Researcher: The target is a helix-turn-helix transcriptional regulator from Lactococcus lactis: MPSDLGNLMVMAENIQYYLDQNKINSVKMAEDLNINYTTVRNWIQGRSYPRIDKIEMMANYFGVEKSDLIERHTKKENLTKFSDDLENAIEHAENYSGKPLSSTDKQILRGVIEAYLQNRDGNEE

The starting design is a 67-residue minibinder: DQSSESSAEKREYLRKLRRLRRRMMEFAKELFEEAEERGDERLLRIFDQVGRAARIFARLERRVENN

Modelled complex:
Amino acid sequence: MPSDLGNLMVMAENIQYYLDQNKINSVKMAEDLNINYTTVRNWIQGRSYPRIDKIEMMANYFGVEKSDLIERHTKKENLTKFSDDLENAIEHAENYSGKPLSSTDKQILRGVIEAYLQNRDGNEE
Amino acid sequence: DQSSESSAEKREYLRKLRRLRRRMMEFAKELFEEAEERGDERLLRIFDQVGRAARIFARLERRVENN
């Protein structure tokens, strides 16, 4: 069986993904679904897993299927969110580490997303 | 310089880096599993690149911690 930690993180990431896509914060979702905010926060932090009825409520709320919350996201959707967060982290590295990332390191980081996309599309085009 | 606010911002940035590195590692695991299931060696190349990226972030995290 997959580890409980892996399932917790997948659910947490999926909830946050759909919140971001719908431009809704977790406080608003908790209010709209009449769910205690601390409970919602714990799901998003990967500290607890929602019961199936809560998964159904969230799926209906986001207009998706239960499997969209339970299973890993599509690679394209995950890559877009990841890419945005990654670029933000790269841009602020000097501010917090005292040195900019090297050009080589930036290239490696940025190339992760590009290499995946190129590999999925094939290279014959 | 306002070190308490700067420290709070640094801790928030460090949490972001840790989330991103954790996400990289989960992504790499997904790529490896998918490559095995589908026999798609192209996904293994991406797996390797994500591993390199995660190591860059591990170094950056240490640098931020020590700054």

Where do they meet?

Modeller: The binder's two helices cover a largely helical, hydrophobic surface. On the first, L20 rests against target F82, D85 and L86, while Y13 lies along target A89, H92, A93 and Y96. The second runs past target V112, L109, I108 and D105 toward S97. All structures and binding effects here are computed, and confirming them would take experiments.

Researcher: What does L20→Q + E34→R + V64→Q do?

Modeller: It is predicted to weaken binding greatly. Binder L20 and V64, the latter beside target Y96 and S97, become polar, and E34 reverses the charge that paired with target K75. No reliable complex emerges, so lost packing and charge pairing are only inferences.

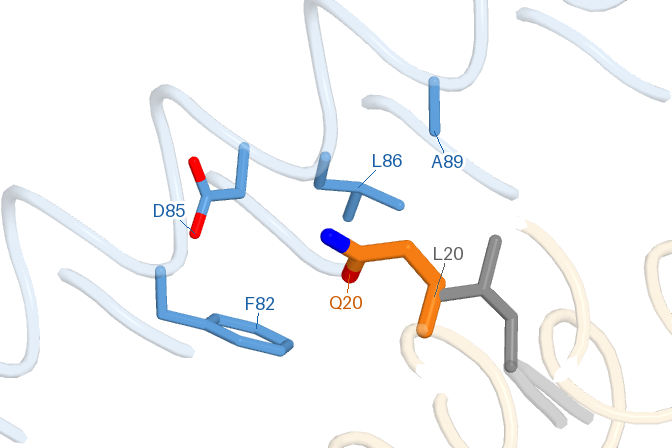
Binder L20→Q, with the old side chain gray, the new one orange, and target F82, D85, L86 and A89 blue. Only one of the repeated predictions is pictured each time, with dashes for its possible hydrogen bonds; some don't hold up in repeat predictions, and the text doesn't count them.

Researcher: And L17→M + R42→Q + L60→T?

Modeller: This mutant is predicted to weaken binding sharply. Binder L60 nestles against target A93 and L101, which threonine hardly reaches. Positions 17 and 42 lose only marginal contacts, so the shorter side chain at 60 is a plausible cause, despite a new hydrogen bond from binder Q49 to the target's G111 backbone.

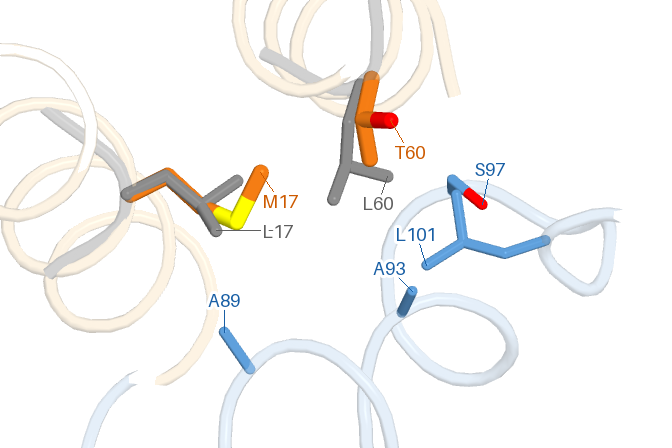
Binder L60→T + L17→M with target A89, A93, S97 and L101.

Researcher: How about Y13→I + I56→H + R63→N?

Modeller: Binding is predicted to weaken substantially. Isoleucine cannot make binder Y13's hydrogen bonds to the target backbone at A93 and A89, histidine brings polarity toward target I108 and L109, and asparagine has less reach toward target S97. The mutant's own contacts are uncertain.

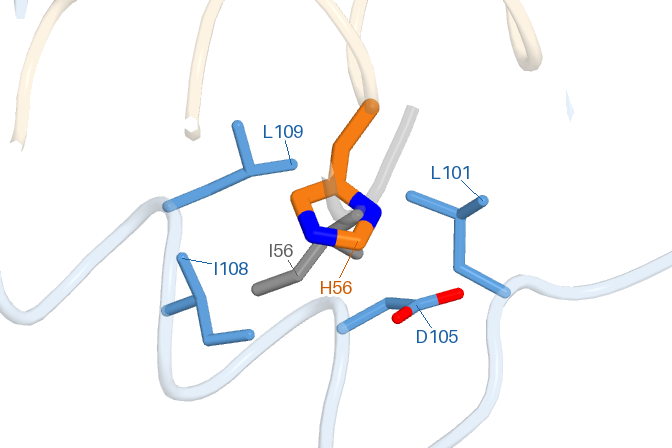
Binder I56→H with target L101, D105, I108 and L109.

Researcher: What follows from Y13→D + E30→R + R63→Q?

Modeller: These changes are predicted to weaken binding severely, leaving no dependable placement. Aspartate puts a small charged group where the binder's ring met target H92 and Y96, which may matter more than altering the contacts with target K75 and S97.

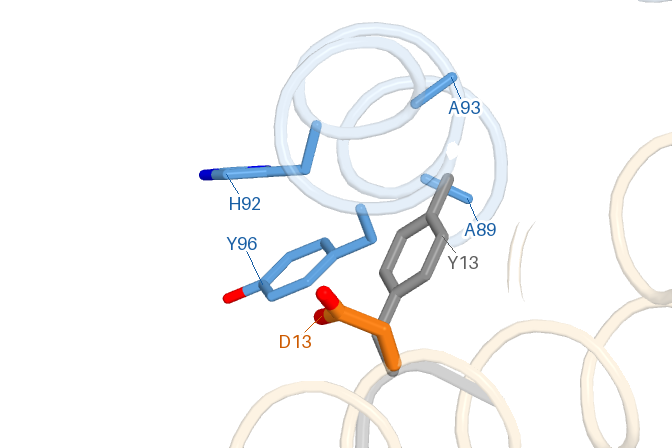
Binder Y13→D with target A89, H92, A93 and Y96.

Researcher: And R22→Y + R23→V + A53→Y?

Modeller: Much weaker binding is predicted. Binder R22 has no stable partner, but R23 leans on target F82, and little A53 sits near target I108, L109 and V112. Tyrosine might crowd that space, though there is no trustworthy structure to show it.

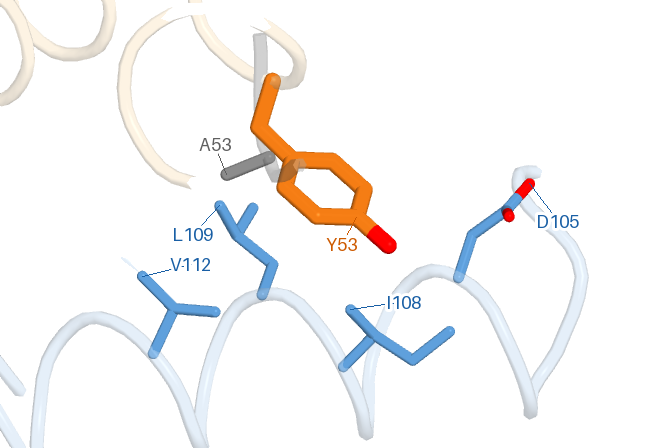
Binder A53→Y with target D105, I108, L109 and V112.

Researcher: What about L20→D + L31→V + R42→Q?

Modeller: That set is predicted to weaken binding drastically, and its placement is unresolved. Binder L31 and R42 have little target contact to lose. Aspartate at 20 would face the target's nonpolar F82 and L86 and acidic D85, probably a poor match for all three.

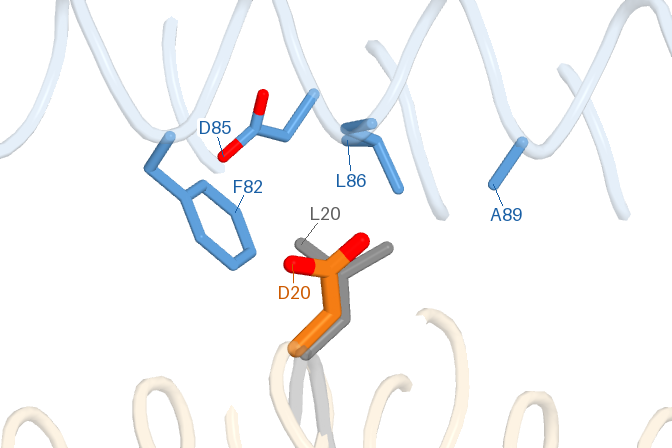
Binder L20→D with target F82, D85, L86 and A89.

Researcher: How does Y13→F + R63→V + N67→Q fare?

Modeller: It is predicted to weaken binding greatly. Phenylalanine keeps the ring but lacks tyrosine's hydrogen-bonding hydroxyl, while the other changes alter the binder's end beside target Y96 and S97. The new geometry is uncertain, and any of the three could contribute.

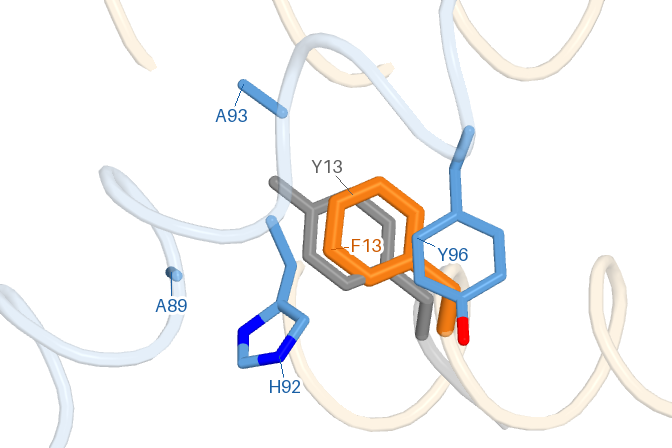
Binder Y13→F with target A89, H92, A93 and Y96.

Researcher: And L20→R + Q49→N + I56→N?

Modeller: Predicted binding weakens steeply, with no credible complex. Binder Q49 only grazes the target, whereas L20 and I56 cover target L86 and L109 respectively. Polar replacements may undermine both helices' packing at once.

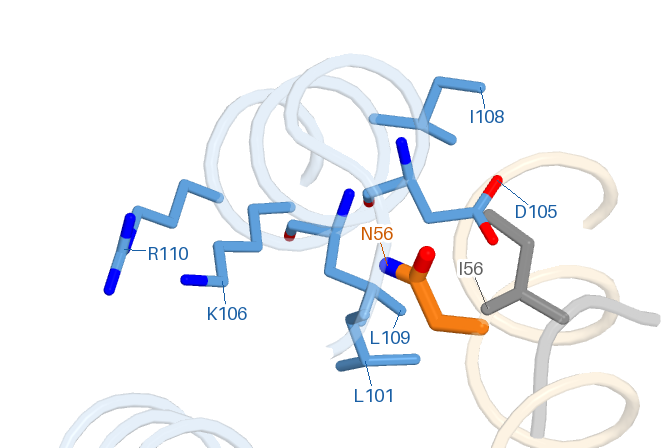
Binder I56→N with target residues including L101, D105, I108 and L109.

Researcher: What happens with E34→R + R52→Q + N67→A?

Modeller: Binding is predicted to stay about the same. The binder loses its salt bridge to target K75, most of its position 52 contact with target I108, and its hydrogen bond to the target's Y96 backbone, though A67 still touches target S97. These interactions appear dispensable. The starting sequence remains the best design so far.

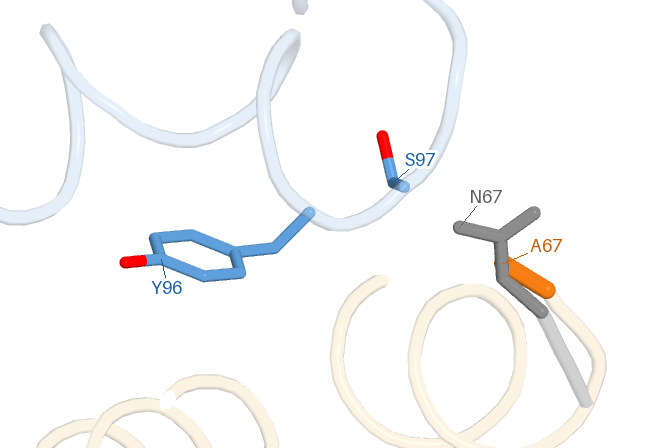
Binder N67→A with target Y96 and S97.

Researcher: And Y13→F + K16→E + I56→V?

Modeller: Together they are predicted to weaken binding considerably. Binder V56 keeps isoleucine's partners, and E16 only brushes the target. F13 still meets target H92, A93 and Y96 but loses the backbone hydrogen bonds, suggesting the hydroxyl matters. Contacts shift elsewhere too, with binder F57 leaving target L86.

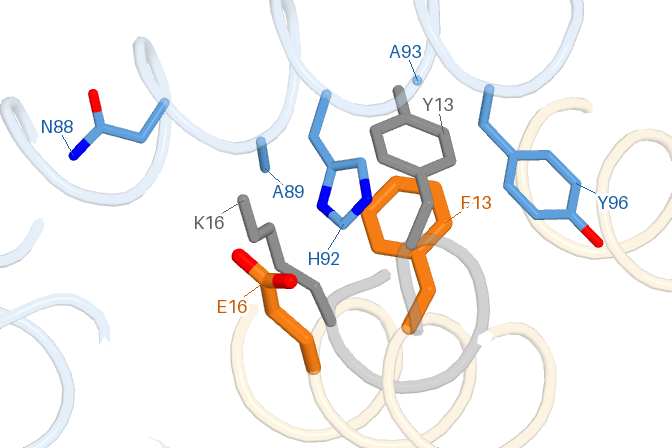
Binder Y13→F + K16→E with target N88, A89, H92, A93 and Y96.

Researcher: What does K10→I + F27→L + R42→K give?

Modeller: The mutant is predicted to weaken binding greatly. Binder I10 gains packing against target Y96, position 27 trades target L79 for Y116, and position 42 loses faint contacts. Those shifts do not explain so large a drop.

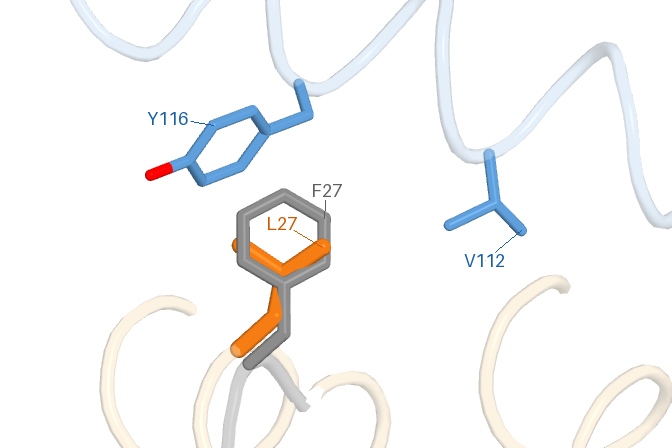
Binder F27→L with target V112 and Y116.

Researcher: How about L20→M + E30→Q + R42→Q?

Modeller: Binding is predicted to weaken sharply, without a settled placement. Binder E30 and R42 are peripheral. Methionine remains hydrophobic, so leucine's branched shape may matter against target F82 and L86, although that change is not isolated.

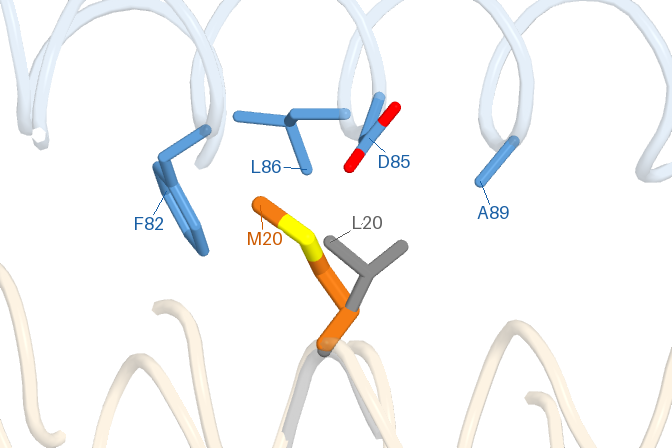
Binder L20→M with target F82, D85, L86 and A89.

Researcher: And K10→R + R22→I + F57→N?

Modeller: This combination is predicted to strengthen binding and becomes the best design so far, carrying all three changes forward. Binder R10 lies against target Y96, I22 reaches target Q21, and F27 gains target V112. N57, however, gives up phenylalanine's packing with target L86 and L109. The gains may outweigh that loss, but no single change can take credit.

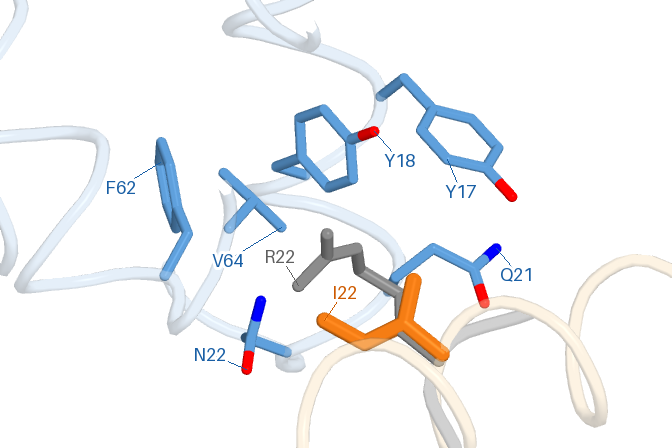
Binder R22→I with target residues including Y17, Y18, Q21 and F62.

Researcher: From that design, what does F27→S + L60→M + R63→L do?

Modeller: It is predicted to weaken binding severely. Serine removes the ring covering target V112 and Y116, methionine reshapes the side chain facing target A93 and L101, and leucine cannot make the hydrogen bonds binder R63 now forms with target S97 and the K99 backbone. These are possible causes, since the mutant cannot be placed reliably.

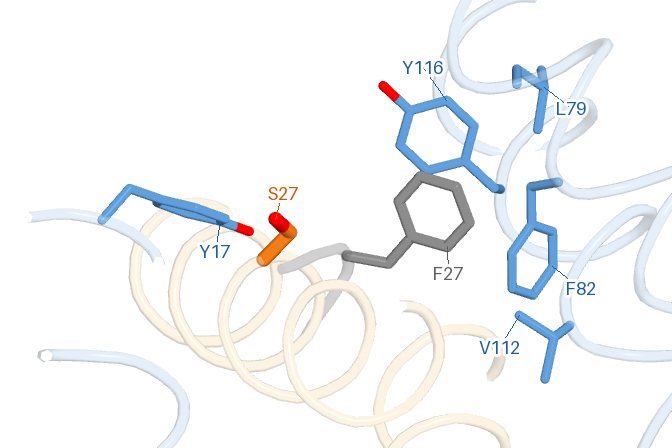
Binder F27→S with target Y17, L79, F82, V112 and Y116.

Researcher: And K16→T + R52→E + R59→K?

Modeller: They are predicted to weaken binding substantially. Binder T16 gains target N88 and A89, and E52 keeps target I108, but K59 loses arginine's salt bridge to target D105. Binder Y13 also loses its hydrogen bonds to the target backbone. The extra packing apparently cannot replace those polar links.

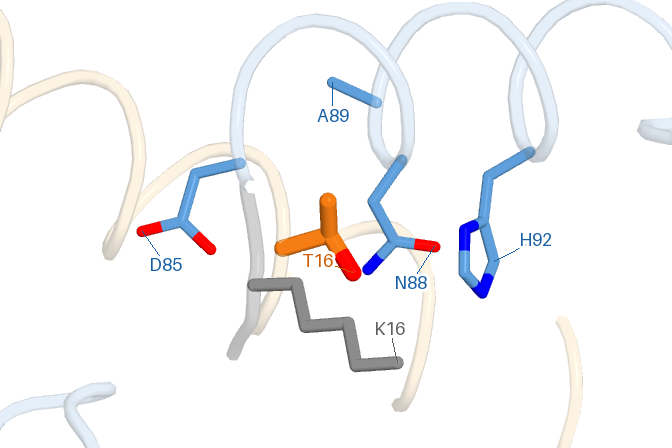
Binder K16→T with target D85, N88, A89 and H92.

Researcher: What about F27→L + V50→A + N57→L?

Modeller: This mutant is predicted to strengthen binding, and its changes are kept. Binder L57 restores packing against target L86 and L109, L27 retains target Y116, and A50, like valine, only skims target V112. Binder M24 gains target L86 and V112, and L31 gains target Y116, although I22 leaves target Q21. A better-fitting hydrophobic center is a reasonable inference. F27→L also appears in an earlier, much poorer mutant, so its value may depend on its neighbors.

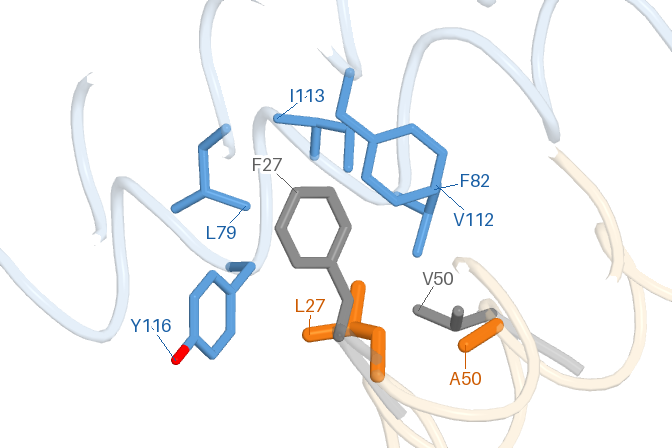
Binder F27→L + V50→A with target L79, F82, V112, I113 and Y116.

Researcher: Which design is best overall?

Modeller: That one, which is predicted to bind more strongly than the start and has a confidently modelled interface. It carries K10→R + R22→I + F27→L + V50→A + F57→L: DQSSESSAERREYLRKLRRLRIRMMELAKELFEEAEERGDERLLRIFDQAGRAARILARLERRVENN

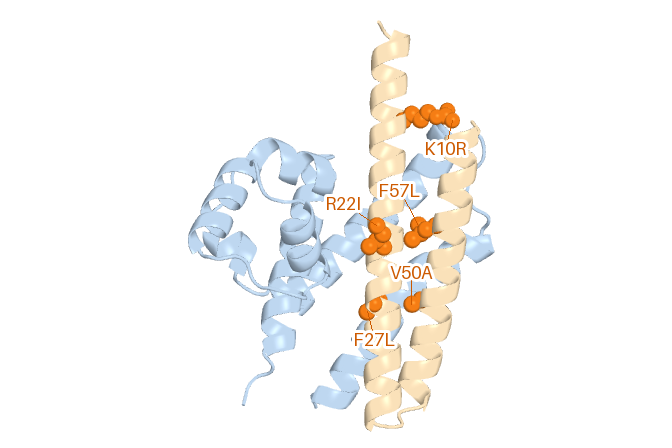
The final complex, with the target pale blue, the binder pale orange and side chains differing from the start as orange spheres.

Researcher: What does this target want from a binder?

Modeller: The predictions favor a fitted hydrophobic center. Binder L20, M24 and L57 gather around target L86, with F82 and L109 alongside. Binder I56 covers target I108 and L109, L60 meets target A93 and L101, and L27, L31 and I46 surround target Y116.

Around that center, they favor tyrosine at binder position 13 for both its ring and its hydroxyl, arginine at 59 for target D105, and long side chains such as R10 and R63 beside target Y96 and S97. Binder positions 34, 52 and 67 appear more tolerant, and 57 accepts even asparagine in a favorable combination.

Because the changes come in groups, each warning is an inference. Still, the predictions argue against replacing binder Y13 or L20, putting polar residues at 27, 56 or 60, and adding bulk at 53.